Student: The target is a bacterial DUF721 domain-containing protein, with this sequence: MSRPKYRSEEKPLSSAAASVFSPFMRQFRKFTAMKHFLALLPQELDGLAAPYDVRLARNEGGADLNTLFVYAASPTVATVLRQRSRRLVADVNAKLPVELLEELHIEVVNPARVEQQLNILAVSPD

The starting minibinder is: SSSEERAELRRALESMYEDLEWIIERLRRMEEAGDERMDPEEIRELIRMFSRMARKVKEALEAL

In silico complex, binder last:
Amino acid sequence: MSRPKYRSEEKPLSSAAASVFSPFMRQFRKFTAMKHFLALLPQELDGLAAPYDVRLARNEGGADLNTLFVYAASPTVATVLRQRSRRLVADVNAKLPVELLEELHIEVVNPARVEQQLNILAVSPD
Amino acid sequence: SSSEERAELRRALESMYEDLEWIIERLRRMEEAGDERMDPEEIRELIRMFSRMARKVKEALEAL
């Protein structure tokens, strides 16, 4: 019986290269996943949702899932995100060199918190 | 061909450099904002790590 593509997340490298390169690639993939999620948000959710973290499974047989964490400005926004979660995950993964994410975690927060997070994520204004 | 392979490598390095610059800018904004989710020293360590990689990628691009 095959399990989800859990192990395809990181391809094997030589032992020495893996030990030096893996921490960088882990952090790089987390940030680029958030970047792509932000770019792929539906226009109707613009300003109403923001990625804030990615947590990657580390257990060699564990049940933990690679998860993108998202603030939502209201329960209505959270419902829309949950309804579209499989598509959003697939779309972000399509932008990455490897399939990384398995689920979204949606947290409803004050709209000001969403705006604060989006200000951190925005490219430099003029 | 060798020319096509060089062009593909250039595009990949340019894409990676752009991502690294984006990440470094986000980390600087997190540091300025005093993001409570992450220790300031941890943020600075990440900035150093990503900046070293960005420098190496830029040097590789210049060598192509």

All structures and binding outcomes here are computed predictions, not measurements.

Take tyrosine in place of the binder's Arg29: keep or toss, going by predicted binding?

Tutor: Toss; predicted binding worsens. Arg29, in the first helix, hydrogen-bonds to the backbone of the target's Asn119 and Ala122 and rests against Ile120. The variant cannot be placed reliably on the target. Arginine's long reach and multiple hydrogen-bond donors probably suit those backbone oxygens better than a stiff ring does.

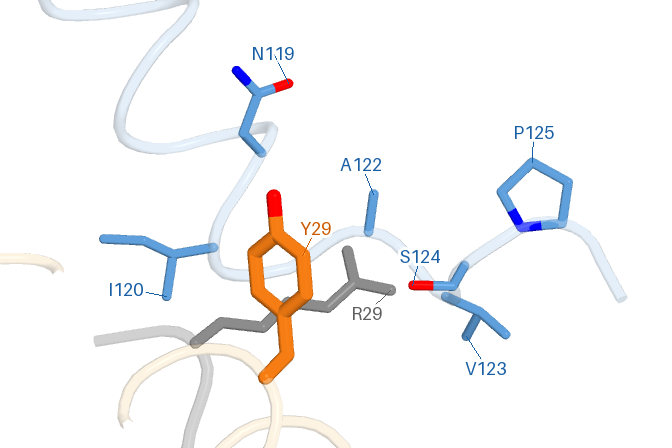
Tyrosine in place of Arg29 near target Asn119, Ile120 and Ala122, with the old side chain gray, the new one orange and target residues blue. These views use one predicted model apiece and draw its polar contacts as dashes; some don't hold up in repeat predictions, and the text doesn't count them.

Student: Is the variant with tryptophan in place of Met16 and threonine in place of Leu46 predicted to bind more strongly?

Tutor: No, it appears to bind far more weakly. Met16, in the first helix, lies against the target's Phe24, and Leu46, in the second, against its Gln27. No dependable binding pose emerges. Tryptophan may crowd its site, or threonine may reach too little, but the two effects cannot be separated.

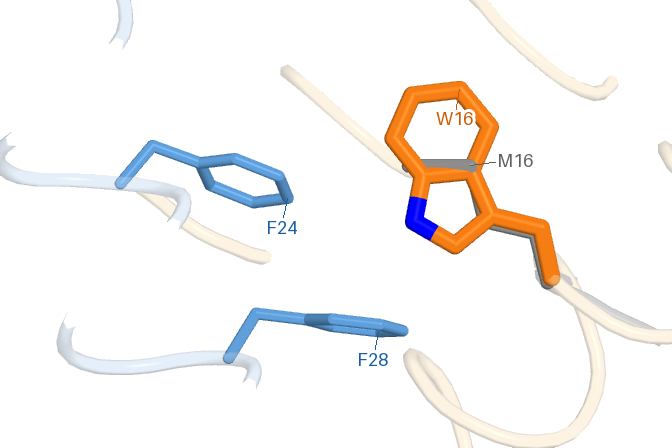
Tryptophan in place of Met16 near target Phe24 and Phe28, overlaid on the earlier design's pose.

Student: Would you expect serine in place of Asp35, with tyrosine in place of Glu36, to loosen the binder's hold?

Tutor: No, the predicted hold is about the same. In the loop between the binder's helices, Asp35 only grazes the target's Ile120, while Glu36 forms a salt bridge with its Arg113. Neither replacement makes a lasting contact, which suggests the bridge contributes little. The starting design remains the current lead.

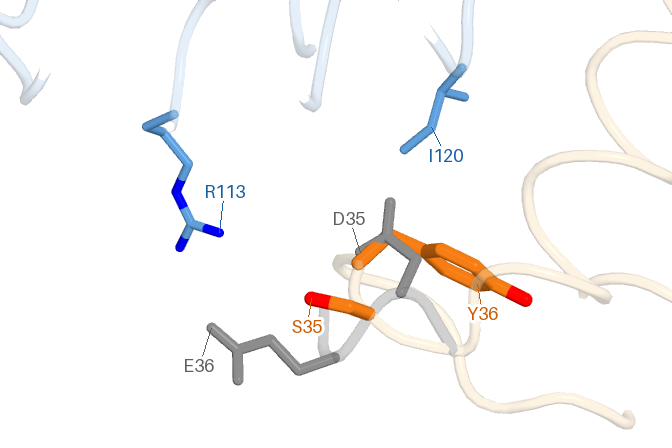
Serine in place of Asp35 and tyrosine in place of Glu36, with target Arg113 and Ile120.

Student: Are glutamine in place of Trp22 and threonine in place of Leu46 tolerated without loss of affinity?

Tutor: No, much of the predicted affinity is lost. From the first helix, Trp22 spreads its ring across the target's Phe31, Lys35 and Leu121. The variant's position is uncertain. Glutamine offers much less nonpolar surface, though shortening Leu46 beside the target's Gln27 could also be responsible.

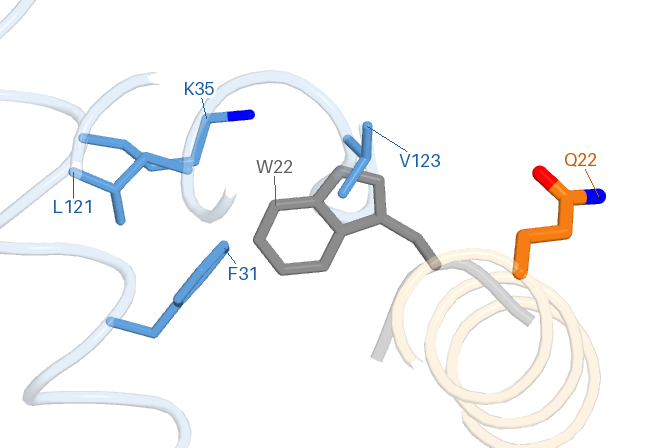
Glutamine in place of Trp22, with target Phe31, Lys35 and Leu121.

Student: Phenylalanine in place of Leu27: keep or toss?

Tutor: Toss; modelled binding worsens sharply. Leu27, in the first helix, meets the target's Phe31. Pairing aromatic rings can be favorable, but this variant finds no convincing pose. Leucine's smaller, branched shape may simply fit better.

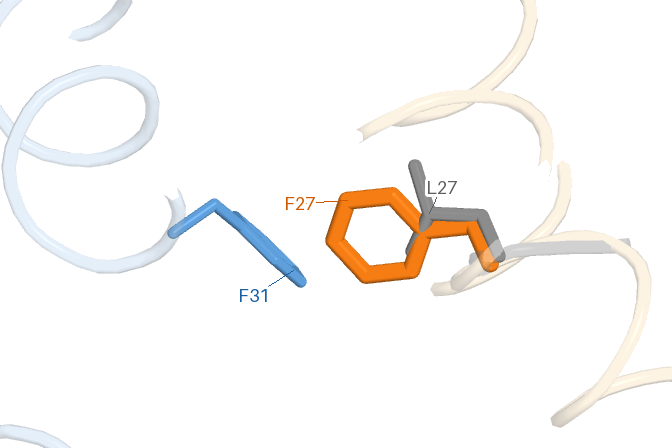
Phenylalanine in place of Leu27 beside target Phe31, overlaid on the earlier design's pose.

Student: Is the variant with phenylalanine in place of Met16 and valine in place of Phe50 predicted to bind more strongly?

Tutor: No, it appears much weaker. Phe50, in the second helix, nestles against the target's Phe24, Gln27 and Phe28, and Met16 also touches Phe24. The new arrangement is unresolved. Valine could leave a gap in this aromatic patch, although the stiffer residue at 16 may hurt too.

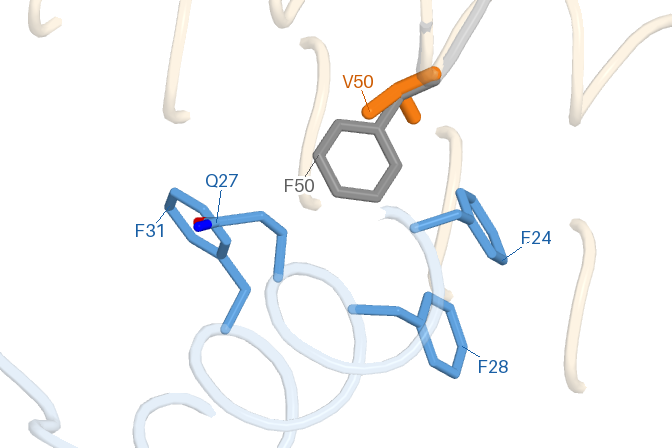
Valine in place of Phe50 near target Phe24, Gln27 and Phe28, overlaid on the earlier design's pose.

Student: Would you expect tryptophan in place of Arg37 to loosen the hold?

Tutor: Yes, the predicted hold loosens. Arg37, in the binder's loop, leans on the target's Tyr52 and hydrogen-bonds to Tyr71, but sits near the similarly charged Arg113. Tryptophan removes that charge yet yields no trustworthy pose. Its double ring may be too bulky beside those strand tyrosines.

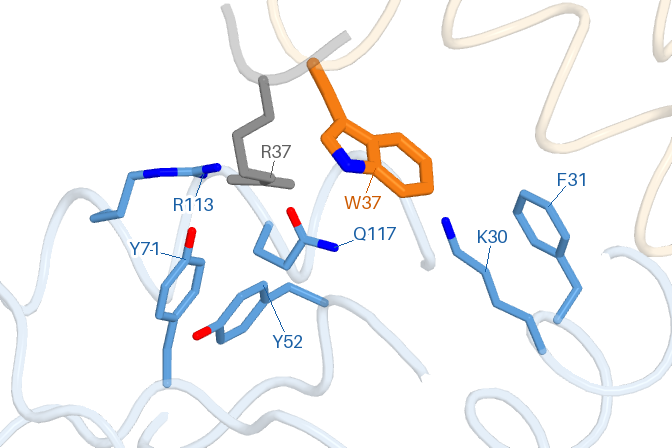
Tryptophan in place of Arg37, with target Tyr52, Tyr71 and Arg113.

Student: Are alanine in place of Leu20 and aspartate in place of Glu25 tolerated?

Tutor: No, predicted affinity drops steeply. Both sit in the first helix, where Leu20 contacts the target's Phe24 and Phe28, and Glu25 just brushes Ser124. The variant has no well-defined placement. Alanine would strip away nonpolar contact, and aspartate is a poorer helix former than glutamate, so either could contribute.

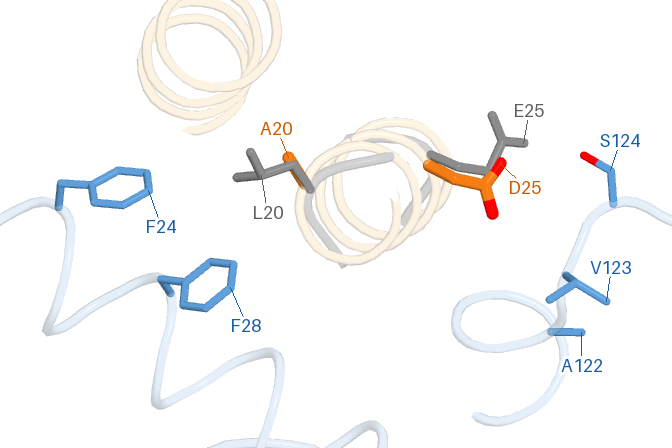
Alanine in place of Leu20 and aspartate in place of Glu25, with target Phe24, Phe28 and Ser124, overlaid on the earlier design's pose.

Student: Asparagine in place of Asp19, plus methionine in place of Phe50: keep or toss?

Tutor: Toss; predicted binding is far worse. Asp19, in the first helix, touches the target's Phe28 and Thr32 and forms a salt bridge with Lys35. Neutral asparagine cannot form that bridge, and methionine lacks the flat face Phe50 offers the target's Phe24 and Phe28. With both edits present and no reliable pose, the cause stays open.

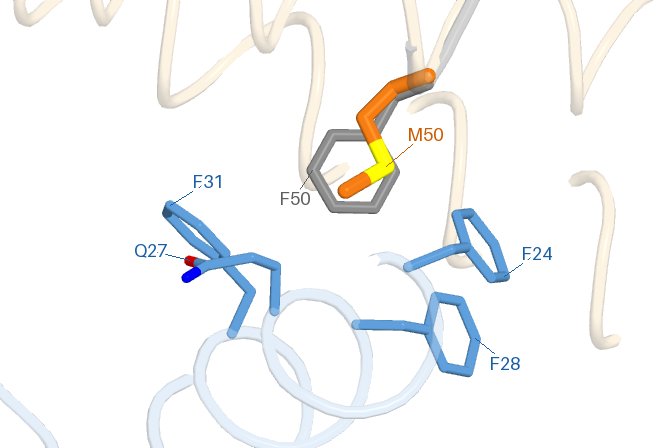
Methionine in place of Phe50 near target Phe24, Gln27 and Phe28, overlaid on the earlier design's pose.

Student: Is the variant with glycine in place of Arg37 and tyrosine in place of Met53 predicted to bind more strongly?

Tutor: No, it appears far weaker, and where it sits is unclear. Glycine has no side chain to offer the target's Tyr52 and Tyr71. Met53, in the second helix, rests on the target's Phe24, where a rigid ring may fit less well. Either edit could explain the loss.

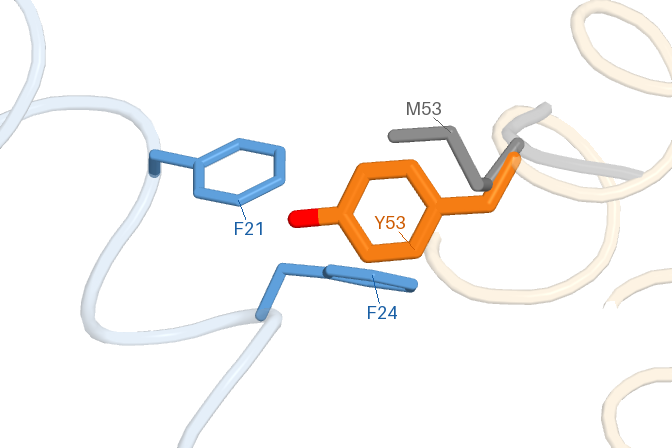
Tyrosine in place of Met53 near target Phe21 and Phe24, overlaid on the earlier design's pose.

Student: Would you expect arginine in place of Leu27 to loosen the hold?

Tutor: Yes, the modelled hold loosens greatly. Leucine's contact with the target's Phe31 gives way to an unsettled pose. Arginine brings a charge into a nonpolar spot, and together with the phenylalanine result this suggests that a compact, hydrophobic side chain suits position 27.

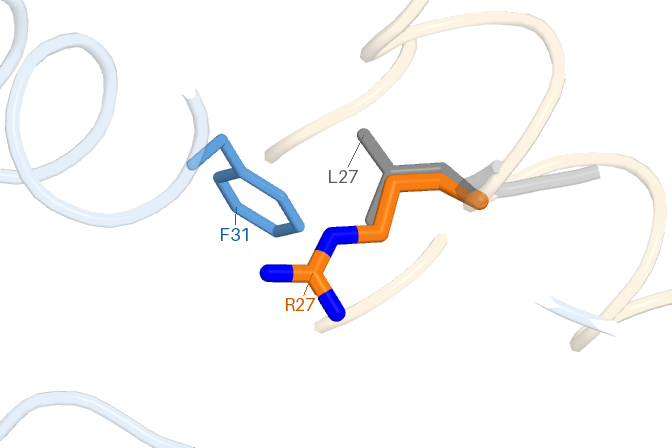
Arginine in place of Leu27 beside target Phe31, overlaid on the earlier design's pose.

Student: Is glycine in place of Asp19 tolerated without loss of affinity?

Tutor: No, predicted affinity falls a long way, and no credible pose remains. Glycine can neither pair with the target's Lys35 nor cover Phe28 and Thr32. This single edit shows that position 19 matters, though glycine's tendency to destabilize helices may add to the loss.

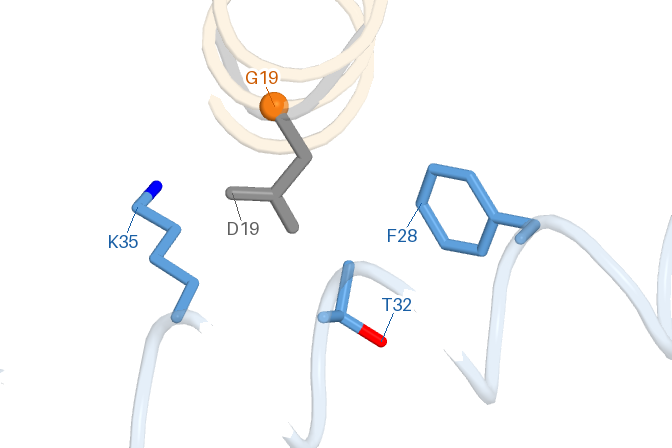
Glycine in place of Asp19 near target Phe28, Thr32 and Lys35, overlaid on the earlier design's pose.

Student: Phenylalanine in place of Met53: keep or toss?

Tutor: Toss; predicted binding worsens. Methionine lies against the target's Phe24, whereas the variant cannot be positioned with confidence. A flexible chain may mold to that ring better than another ring can, which would also fit the earlier variant carrying tyrosine here.

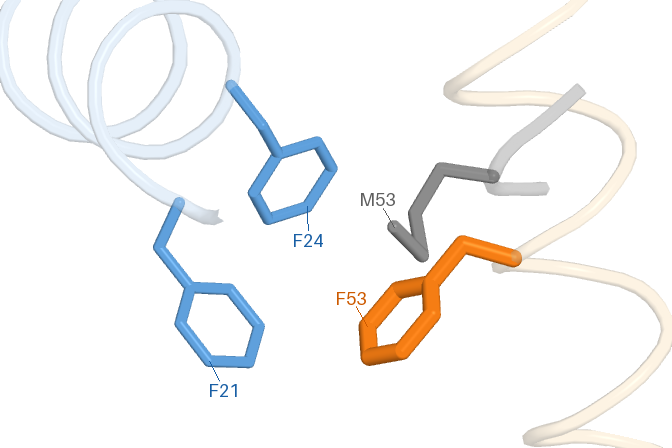
Phenylalanine in place of Met53, with target Phe21 and Phe24.

Student: Is the variant with tyrosine in place of Asp35 predicted to bind more strongly?

Tutor: Yes, it appears to bind more strongly, and it becomes the current lead. Where aspartate hardly reached the target's Ile120, tyrosine lies against Ile120 and Gln117, hydrogen-bonding to Gln117 and the backbone of Tyr52. The binder's Arg26 loses its hydrogen bond to the backbone of target Leu121. A long ring with a polar tip seems to span a gap that aspartate and serine cannot.

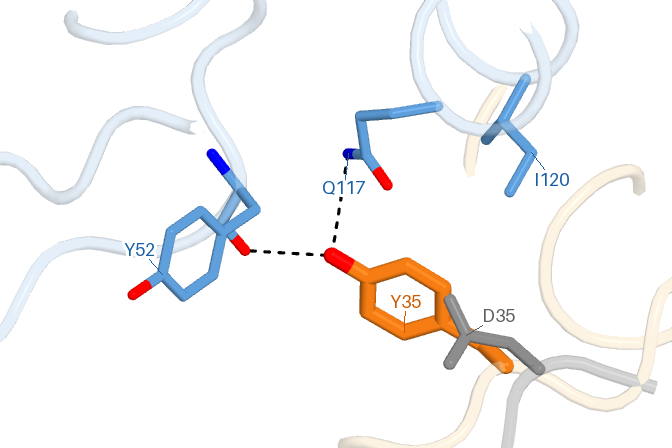
Tyrosine in place of Asp35, with target Tyr52, Gln117 and Ile120.

Student: With Tyr35 carried forward, would you expect histidine in place of Arg37 to loosen the hold?

Tutor: No, it tightens the predicted hold greatly, making this the current lead. With Tyr35 present, Arg37 only leans on the target's Tyr52. Histidine keeps that contact and restores the hydrogen bond to Tyr71. Smaller than tryptophan and mostly neutral, it probably fits the tyrosines without repelling the target's Arg113.

Other contacts shift too. The binder's Arg29 gains a hydrogen bond to the backbone of target Ile120, its Arg26 switches from that backbone to Leu121's, and its Leu46 reaches the target's Phe31 while Trp22 leaves it.

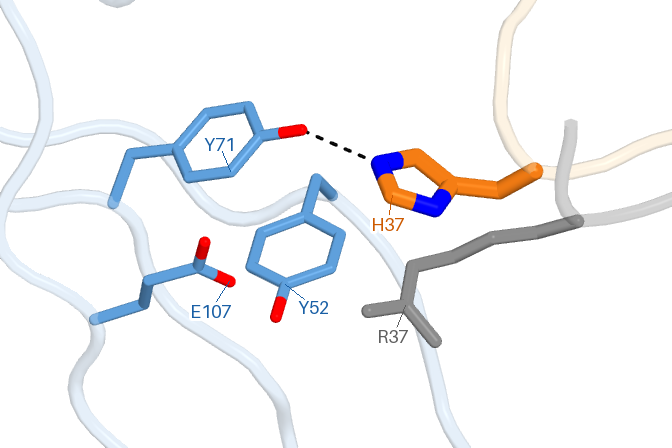
Histidine in place of Arg37, with target Tyr52 and Tyr71.

Student: Building on Tyr35 and His37, are isoleucine in place of Leu20 and valine in place of Arg26 tolerated?

Tutor: Yes, and predicted affinity even improves, so both join the current lead. Ile20 contacts the target's Phe24 and Phe28, as leucine did. Val26, also in the first helix, gives up arginine's hydrogen bonds to the backbone of target Leu121 and Ala122, but stays against Leu121 and adds Phe31.

The binder's Trp22 now regains Phe31, touches Val123 and hydrogen-bonds to the Leu121 backbone. Meanwhile its Met16 leaves the target's Phe24, and its Leu46 and Phe50 leave Phe31. Snugger nonpolar packing around Trp22 may explain the gain, but neither edit can be credited alone.

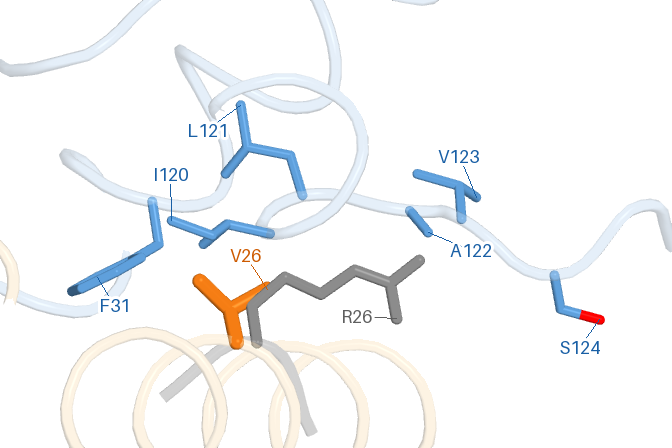
Valine in place of Arg26, with target Phe31, Leu121, Ala122 and Val123.

Student: On that design, phenylalanine in place of Leu27 and tyrosine in place of Leu46: keep or toss?

Tutor: Toss; predicted binding worsens. Phe27 still meets the target's Phe31, and Tyr46 keeps contact with Gln27 while adding a hydrogen bond to it. The binder also picks up contacts with target Pro23, Phe24 and Ala122. However, its Met30 loses the target's Phe31 and Ile120, and Tyr35 loses its hydrogen bond to Gln117. The larger rings may displace the binder, though their separate effects are unknown.

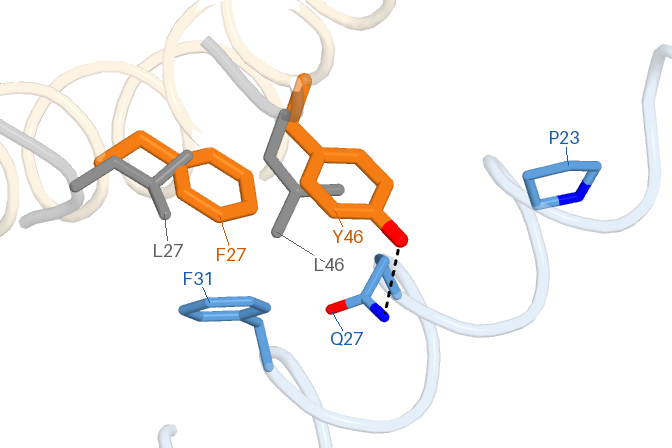
Phenylalanine in place of Leu27 and tyrosine in place of Leu46, with target Pro23, Gln27 and Phe31.

Student: Which design comes out best overall?

Tutor: The one carrying Ile20, Val26, Tyr35 and His37. It has a confidently modelled interface and is predicted to bind far better than the start: SSSEERAELRRALESMYEDIEWIIEVLRRMEEAGYEHMDPEEIRELIRMFSRMARKVKEALEAL

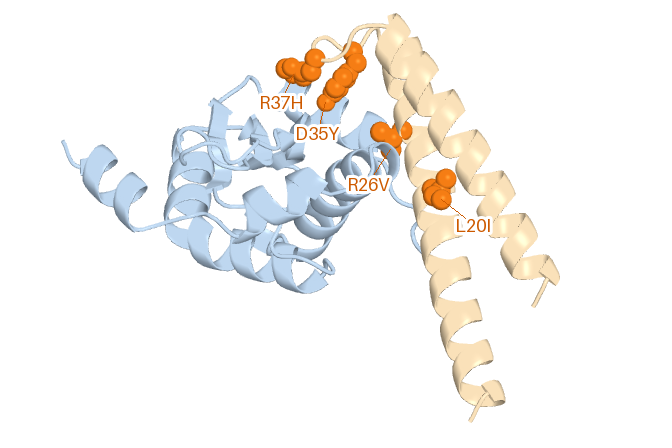
The final complex, with the target pale blue, the binder pale orange and side chains that differ from the start as orange spheres.

Student: What does this target want from a binder?

Tutor: The predictions favor close-fitting nonpolar side chains over the target's helical Phe24, Phe28 and Phe31. The binder supplies Met16, Ile20, Ile23, Val26, Leu27 and Met30 from its first helix, and Met49, Phe50 and Met53 from its second, with Leu46 beside the target's Gln27. Trp22 stretches from that patch to the target's Leu121 and Val123.

Around that core, they favor an acidic residue at binder position 19 for the target's Lys35, and arginine at 29 for the backbone near Ile120 and Ala122. In the binder's loop, they favor tyrosine at 35 to reach Gln117 and the Tyr52 backbone, and a small polar ring at 37, histidine, for Tyr52 and Tyr71.

They disfavor aromatic rings at binder positions 27, 29 and 53, arginine at 27, glycine at 19 and tryptophan at 37. Enlarging Met16, or shrinking the side chains at 20, 22, 46 or 50, also looks risky, although that evidence comes only from paired edits.